Mutations in a minibinder designed against a Moraxella diphosphokinase

The target was 2-amino-4-hydroxy-6-hydroxymethyldihydropteridine diphosphokinase from Moraxella, an enzyme of folate biosynthesis.

Target sequence: MGDLSDELMVRRLVIALGSNADSEHAFSIAKAELIKLGNVRHSSMVIGRDFTGRTQAIYYNACVYLKLDKPCLMSVIYHKLKTIERLCGRTDDRNAVPMDLDVLAVSDGHGWRISKKRLPFKAHERAGLSEVAVFLLAY

The starting design was an 85-residue minibinder: DLLGITFKPSSNDDGGFVQISPEDFREMAEELLERFRRETDLDMKERILSYAEMILENLYELGDFDPELVERAREARRELERARR

The predicted pose of the binder on its target:
């Protein structure tokens, strides 16, 4: 969660996707659900290891630029993303992450806003951003 | 910081946010197009121009179309395509 206002009316957003379990299936579901919300532009996947050392799992990361069909309250967006995470197969297993959807930045039509808690962007986030929202990398 | 370029937004912190205004994006695009003119390596010129083009597309989507900057980017793209034959 960021510190973005729940009442902000969002028109566009950039989302980081991450998965270390059942990733092909989870990404397929996440992309299908995001397409229902608007026009989607996605990055290539970045493959890596879990640097925390908690698992031997391979992590897959990507970024999505989403232009919403209709402006949407930030609070509603958070609920929709949580629903998509559940559809992707979230369980009680802390080491198995079918899908995490993290909002990196939002726009209400008057520029872009990034929560300071998201900065600096992680290396895999920077890789995806360079493909779909390079204008965010200046910050 | 892509390409070793770091831009500072002109607007202040907004309750724990970094806010990037249309004017900030315009300044980025202008700087990138000027850097394109000075650059001599074709691969680097492509990277700079691609960055500028993405920023201008973002400006268009935000409703802040700048026809002079867009024409400069189009001229730069044509120049680069001719040079890369």
């Amino acid at each position: 969660m960021g510190d973005l206002s729940d009442e902000l009316m969002v028109r566009r957003l950039v989302i980081a996707l991450g998965s270390n379990a059942d990733s092909e299936h989870a990404f397929s579901i996440a992309k299908a659900e995001l397409i229902k919300l608007g026009n989607v532009r996605h990055s290539s996947m970045v493959i890596g290891r879990d640097f925390t050392g908690r698992t031997q799992a391979i992590y897959y990361n990507a970024c999505v630029y989403l232009k919403l069909d209709k402006p949407c309250l930030m609070s509603v967006i958070y609920h929709k993303l949580k629903t998509i995470e559940r559809l992707c197969g979230r369980t009680d297993d802390r080491n198995a992450v079918p899908m995490d959807l993290d909002v990196l930045a939002v726009s209400d039509g008057h520029g872009w806003r990034i929560s300071k808690k998201r900065l600096p962007f992680k290396a895999h986030e920077r890789a995806g951003l360079s493909e779909v929202a390079v204008f965010l990398l200046a910050y | 910081d892509l390409l070793g370029i770091t831009f500072k937004p002109s607007s202040n912190d907004d309750g724990g946010f970094v806010q990037i205004s249309p004017e900030d994006f315009r300044e980025m695009a202008e700087e990138l197009l000027e850097r394109f003119r000075r650059e001599t390596d074709l691969d680097m010129k492509e990277r700079i121009l691609s960055y500028a083009e993405m920023i201008l597309e973002n400006l268009y989507e935000l409703g802040d179309f700048d026809p002079e900057l867009v024409e400069r980017a189009r001229e730069a793209r044509r120049e680069l395509e001719r040079a890369r034959r």

The site lay mainly near the target's C-terminus, where a strand containing Trp112 and Ile114 adjoined a hydrophobic stretch from Val134 to Tyr139. The binder paired its own strand with the target's, and set two helices and an N-terminal loop against the surrounding surface. All structures and all effects on binding described here came from computation, and none was measured.

1. F25L scored far above the starting design. In the binder's first helix, Phe25 had rested against target Trp112 and Phe135, whereas leucine touched only Phe135. Other binder residues gained contacts: Ile20 with target Trp112, Ile55 with Val134, and Asn58 through a hydrogen bond to Tyr65. The smaller side chain probably let its neighbors settle closer while keeping the position hydrophobic. The mutation was carried forward.

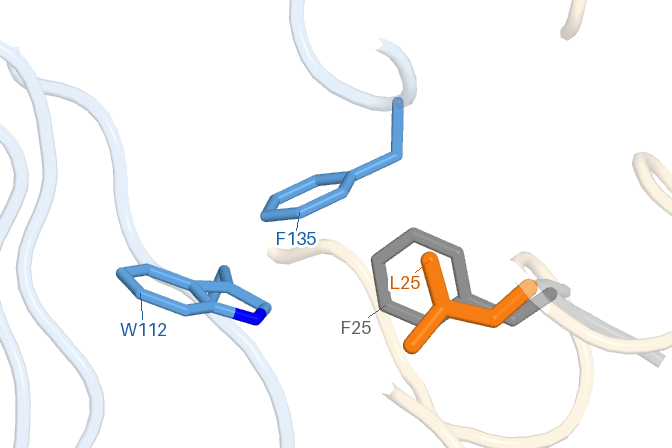
F25L beside target Trp112 and Phe135, with the old side chain in gray, the new one in orange and target residues in blue. Here and below, any dashes link polar atoms that lie close in one sampled model; some don't hold up in repeat predictions, and the text doesn't count them.

2. With F7M+V18I, the modelled interface improved over the best design so far. In the binder's loop, Met7 preserved phenylalanine's contacts with target Ala138 and Tyr139 and added a backbone hydrogen bond to Ala138. On the binder's strand, Ile18 retained valine's backbone pairing with target Ile114 and its packing against Lys116 and Tyr139, and also reached Leu119. Binder Asp1 lost a backbone hydrogen bond to target Arg126. Methionine's flexibility or isoleucine's extra carbon could have helped, but this step did not separate them. Both were kept.

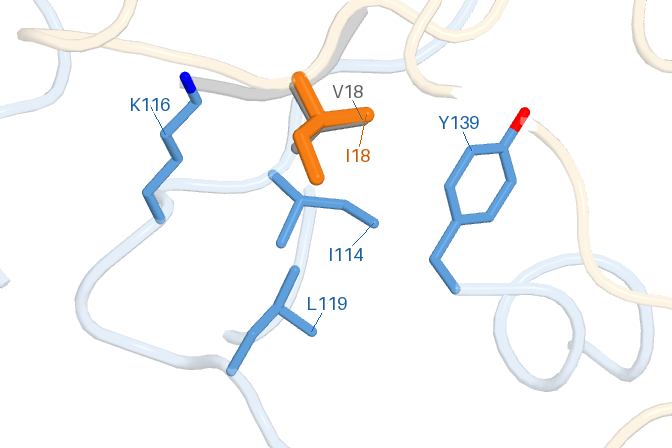
V18I with target Ile114, Lys116, Leu119 and Tyr139.

3. D1F+I5M was predicted to bind worse than the best design so far and was dropped. At the binder's N-terminus, Asp1 had only grazed target Arg126 and Leu137, and Phe1 made a backbone hydrogen bond to Arg126. Met5, like isoleucine before it, merely brushed target Ala138. Binder Pro22 gained contact with target Gly111, but binder Leu2 came off Val134. That lost packing may have been the cost, though neither mutation could be singled out.

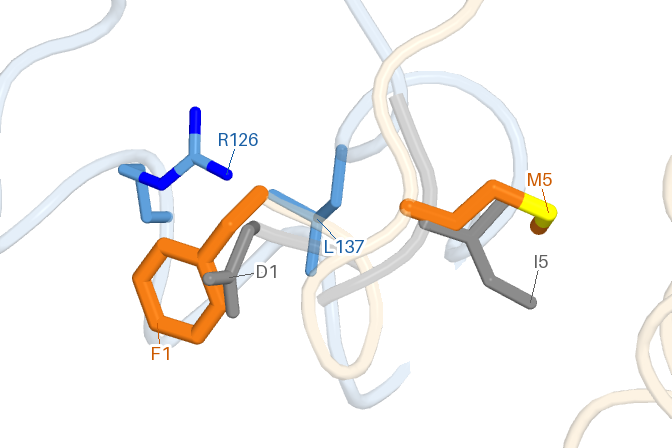
D1F+I5M near target Arg126 and Leu137.

4. F17Y scored level with the best design so far and was not adopted. On the binder's strand, Phe17 had lain against target Asp3 and Leu4; tyrosine kept Asp3 and exchanged Leu4 for Arg113. Binder Gly15 gained a backbone hydrogen bond to target Lys116. These partly polar surroundings seemed to accept either ring.

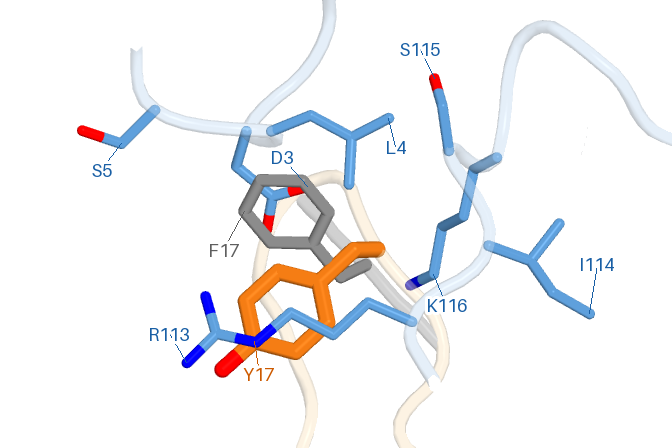
F17Y among target residues including Asp3, Leu4 and Arg113.

5. D14R left the modelled interface about as good as before and was set aside. Asp14, in the loop preceding the binder's strand, had formed a salt bridge with target Lys116, while arginine found no lasting partner. Binder Gln19 gained a hydrogen bond to the backbone of target Trp112. Since even charge reversal was tolerated, the salt bridge probably contributed little.

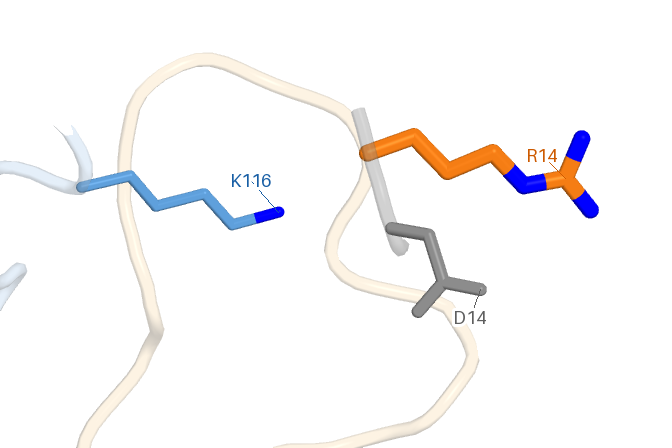
D14R near target Lys116.

6. Y51H scored below the best design so far, so tyrosine stayed. Both residues packed against target Val134 from the binder's second helix, and the contacts therefore did not explain the decline. A smaller, more polar ring may simply have covered the valine less well.

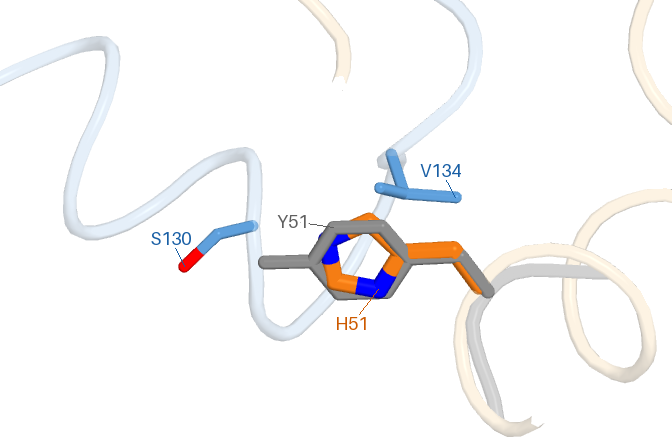
Y51H with target Ser130 and Val134.

7. With M7W, the modelled interface deteriorated sharply, and Met7 was retained. Tryptophan packed against target Tyr139 and hydrogen-bonded to it, but gave up both the packing and the backbone hydrogen bond that methionine had made with Ala138. Binder Asp1 regained its backbone bond to target Arg126, while binder Leu2 left Val134. The bulky, rigid indole probably kept the loop from lying close to the target helix.

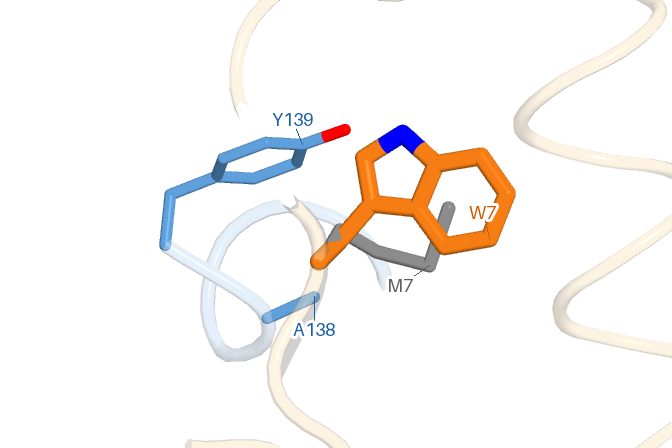
M7W beside target Ala138 and Tyr139.

8. N58V was predicted to bind better and became the best design so far. In the binder's second helix, Asn58 had hydrogen-bonded to target Tyr65 and Trp112 and packed against Phe135. Valine kept only the Phe135 contact, and target His110 passed from binder Pro22 to binder Leu62. A compact nonpolar group may have suited these aromatic surroundings better than an amide, whose hydrogen bonds must repay the cost of shedding water.

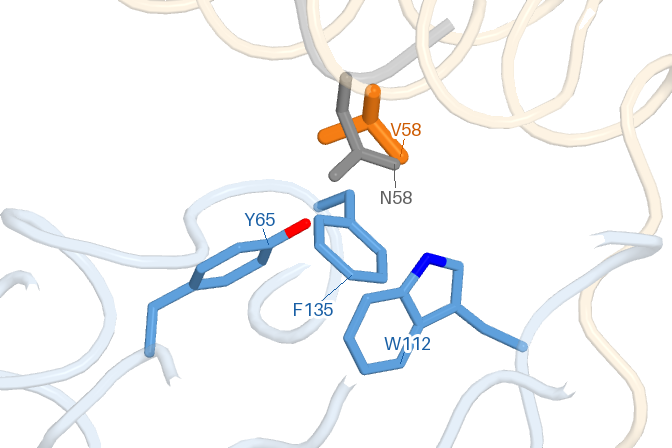
N58V with target Tyr65, Trp112 and Phe135.

9. L2V scored below the best design so far and was discarded. From the binder's N-terminal loop, Leu2 had packed against target Val134, Leu137 and Ala138 and made a backbone hydrogen bond with Leu137. Valine held none of these steadily. Binder Leu3 took up Leu137 and Ala138, and binder Phe17 touched target Ser5, without making up the loss. The shorter, β-branched side chain apparently anchored the loop less well.

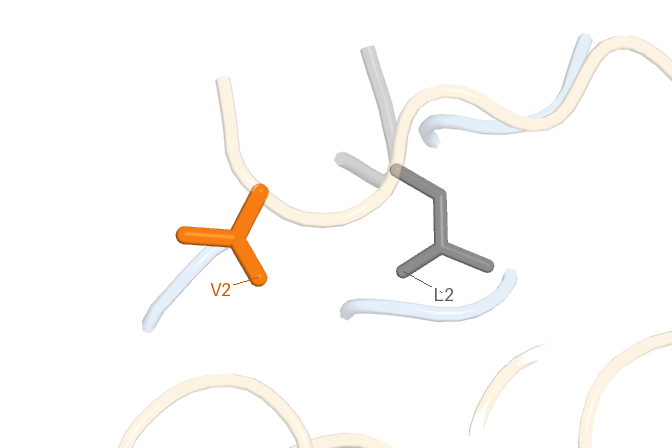
L2V, with the old binder laid onto the new pose and no target residue close enough to be drawn.

10. F17Y, now in the design carrying Val58, made no appreciable difference to predicted binding and was not kept. Here binder Phe17 had touched target Leu4 and Arg113, and tyrosine touched only Arg113. As in step 4, losing Leu4 carried no evident penalty.

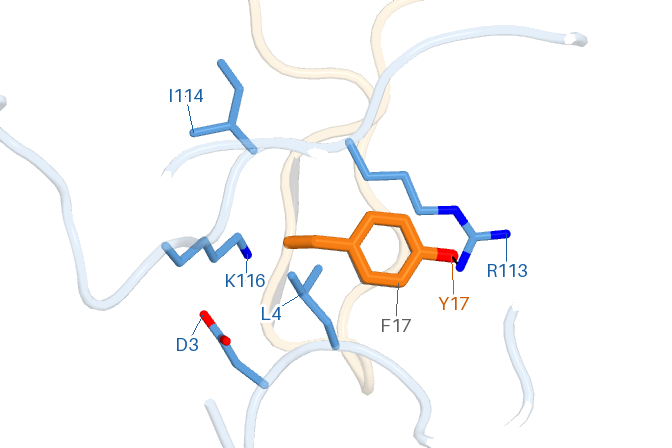
F17Y among target residues including Leu4 and Arg113.

11. I55W was predicted to bind worse, and isoleucine was retained. In the binder's second helix, Ile55 had covered target Val134 and Phe135. Tryptophan left Val134, kept Phe135, reached Ala138 and Tyr139, and hydrogen-bonded to Tyr139. Binder Pro22 and Leu25 gained contacts with target His110 and Tyr139, respectively. However, binder Leu2 lost its backbone bond to target Leu137 and its packing on Ala138, and binder Ile18 lost Tyr139. The large ring seemed to win its contacts by displacing neighbors.

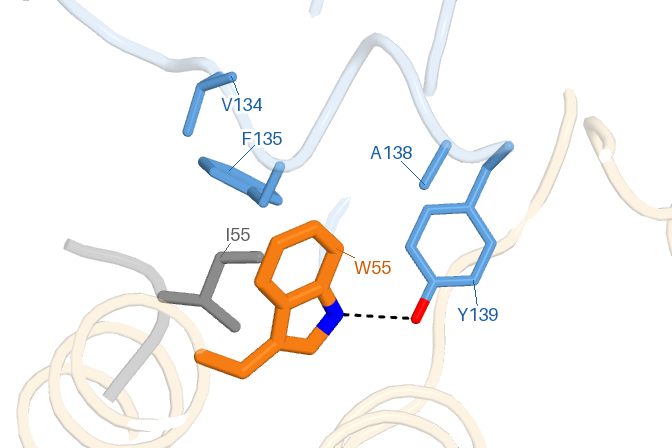
I55W with target Val134, Phe135, Ala138 and Tyr139.

12. I18V scored about the same as the best design so far, which kept Ile18. Restoring valine to the binder's strand removed contact with target Leu119 but preserved the backbone pairing with Ile114 and the packing against Lys116 and Tyr139. This suggested that F7M had supplied most of the gain in step 2, although position 58 had changed in between.

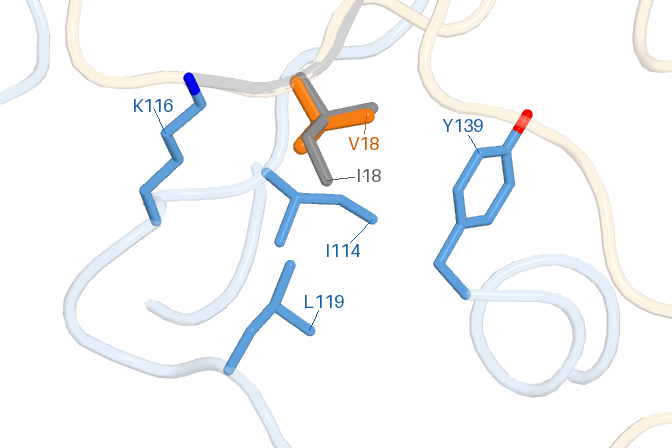
I18V with target Ile114, Lys116, Leu119 and Tyr139.

13. V58W scored far below the best design so far and was rejected. Binder Val58 had touched only target Phe135, whereas tryptophan also reached Tyr65, Val132, Ala133 and Val134. Along the same helix, binder Ile55, Glu61 and Leu62 lost their packing against target Val134, Arg12 and His110, respectively. The indole probably wedged the helix out of place. Taken with step 8, this pointed to a position suited to a small hydrophobic residue.

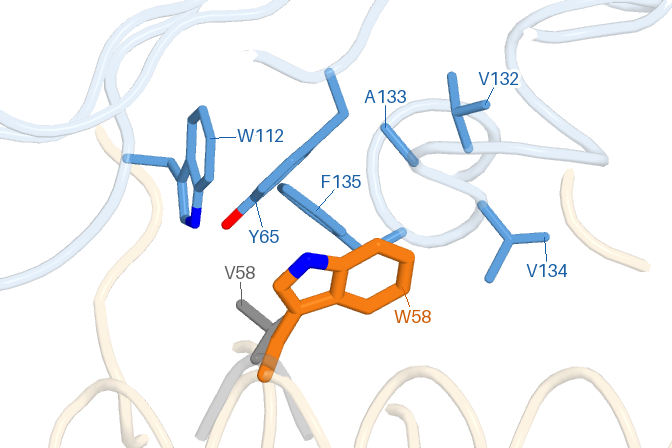
V58W amid target Tyr65, Trp112, Val132, Ala133, Val134 and Phe135.

14. With D14S, predicted binding was essentially unchanged, and aspartate remained. In this design, neither residue at this binder loop position held a stable contact with the target. Binder Gln19 switched its hydrogen bond from target Arg113 to the backbone of Trp112. As in step 5, the charge at position 14 appeared unimportant.

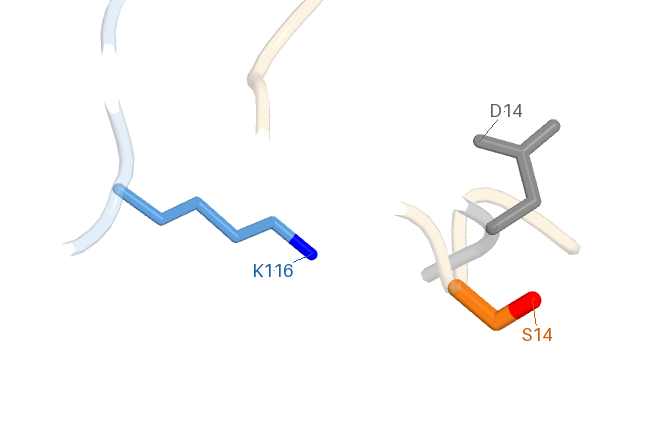
D14S near target Lys116.

15. G15P scored on a par with the best design so far and was not taken up. In the same binder loop, Gly15 had skimmed target Asp3, and proline skimmed Lys116 instead. Binder Asp14 gained a backbone hydrogen bond to that lysine. Proline restricts the backbone, but any stiffening here brought no computed benefit.

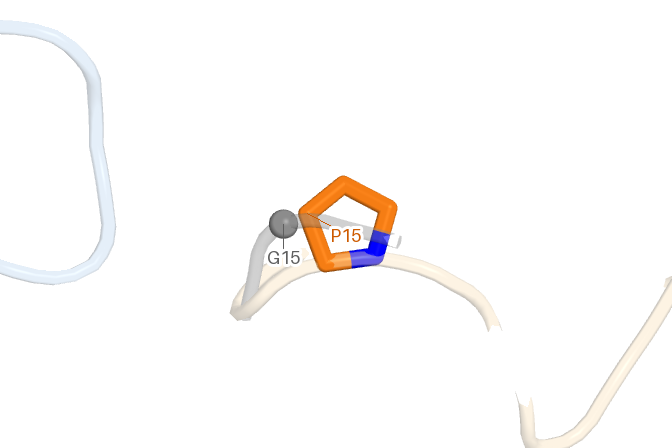
G15P, with no target residue close enough to be drawn.

16. E61Q neither improved nor weakened the modelled interface, and glutamate was kept. From the binder's second helix, Glu61 had formed a salt bridge with target Arg12. Glutamine lost this but still packed against Arg12 and hydrogen-bonded to target Tyr65. The side chain's length and hydrogen-bonding ability thus seemed sufficient without the charge.

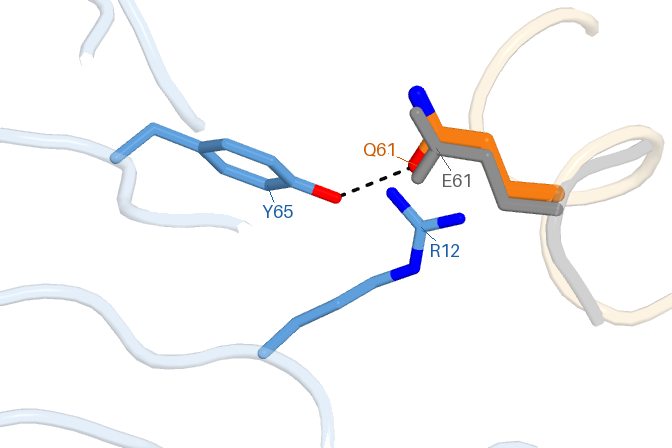
E61Q with target Arg12 and Tyr65.

17. G15P+F17Y was predicted to bind about as well as the best design so far and was not carried forward. Binder Pro15 made a backbone hydrogen bond to target Lys116, where glycine had only brushed Asp3. Binder Tyr17 kept target Arg113 and lost Leu4, and binder Gln19 moved its hydrogen bond from Arg113 to the Trp112 backbone. Mutations that had been neutral separately remained so together.

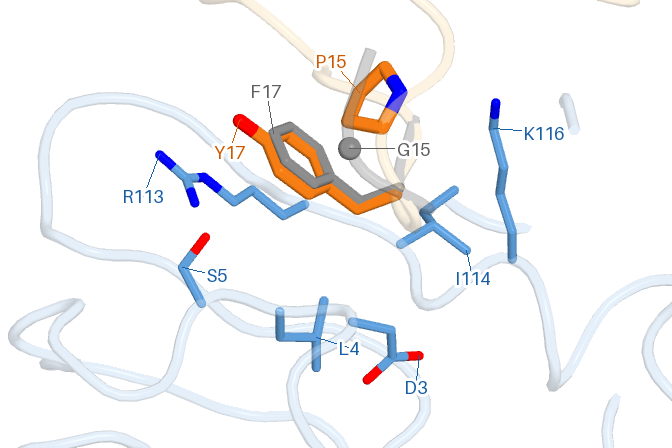
G15P+F17Y among target residues including Asp3, Leu4, Arg113 and Lys116.

18. D24N produced no real change in the modelled interface and was set aside. In the binder's first helix, aspartate and asparagine alike made only glancing contact with target Tyr139. The position was probably too peripheral for its charge to matter.

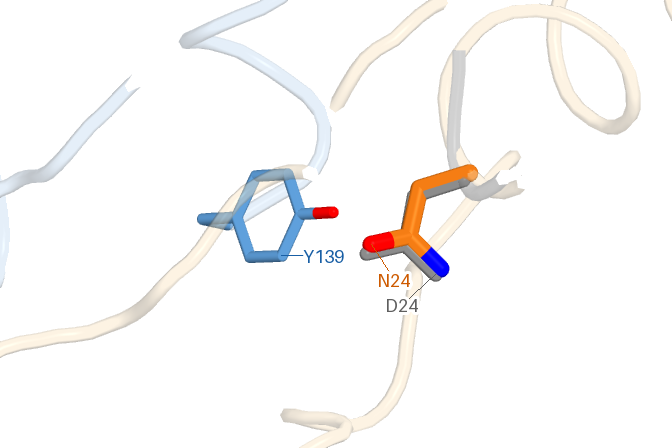
D24N near target Tyr139.

19. F17Q scored much the same as the best design so far, so phenylalanine stayed. Glutamine maintained contact with target Leu4 and replaced the ring's packing against Arg113 with a hydrogen bond, while binder Gln19 lost its own bond to that arginine. An aromatic residue did not appear necessary at this strand position.

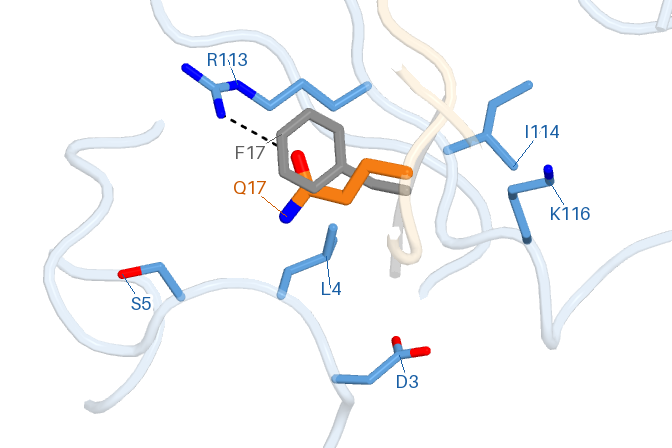
F17Q among target residues including Leu4 and Arg113.

The best design overall came from step 8 and carried F7M+V18I+F25L+N58V. It scored far above the starting design, and its interface was predicted with confidence.

Final sequence: DLLGITMKPSSNDDGGFIQISPEDLREMAEELLERFRRETDLDMKERILSYAEMILEVLYELGDFDPELVERAREARRELERARR

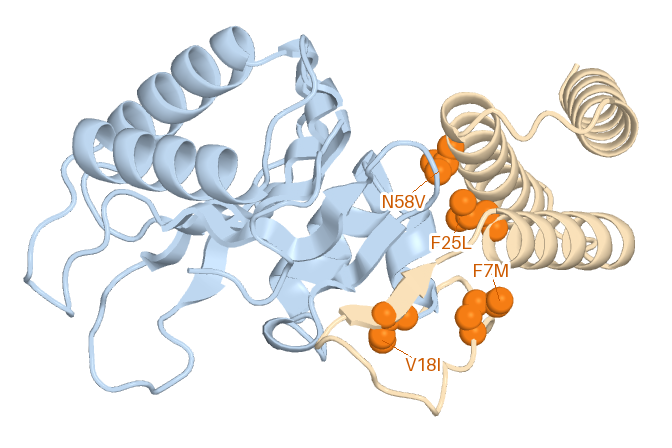
The whole final complex, with the target in pale blue, the binder in pale orange and side chains that differ from the start as orange spheres.

The predictions favored a binder that paired with the target's strand and closely covered its hydrophobic C-terminal stretch. Binder Gly16, Ile18 and Ile20 made backbone hydrogen bonds to target Lys116, Ile114 and Trp112, with valine serving as well as isoleucine at position 18. Around target Phe135, moderately sized aliphatic residues were preferred: leucine at binder position 25, isoleucine at 55 and valine at 58. Target Val134 to Tyr139 was best served by leucine at binder position 2, flexible methionine at 7 and tyrosine rather than histidine at 51. Binder Met28, Met54 and Leu62 also packed against the target, but were never varied.

The predictions disfavored tryptophan at binder positions 7, 55 and 58, where new contacts came at the expense of existing ones, and N-terminal changes that took Leu2 off target Val134. They were indifferent to the substitutions tried at binder positions 14, 15, 17, 24 and 61, including those that removed salt bridges. Overall, they favored hydrophobic side chains sized to let their neighbors stay seated on the target.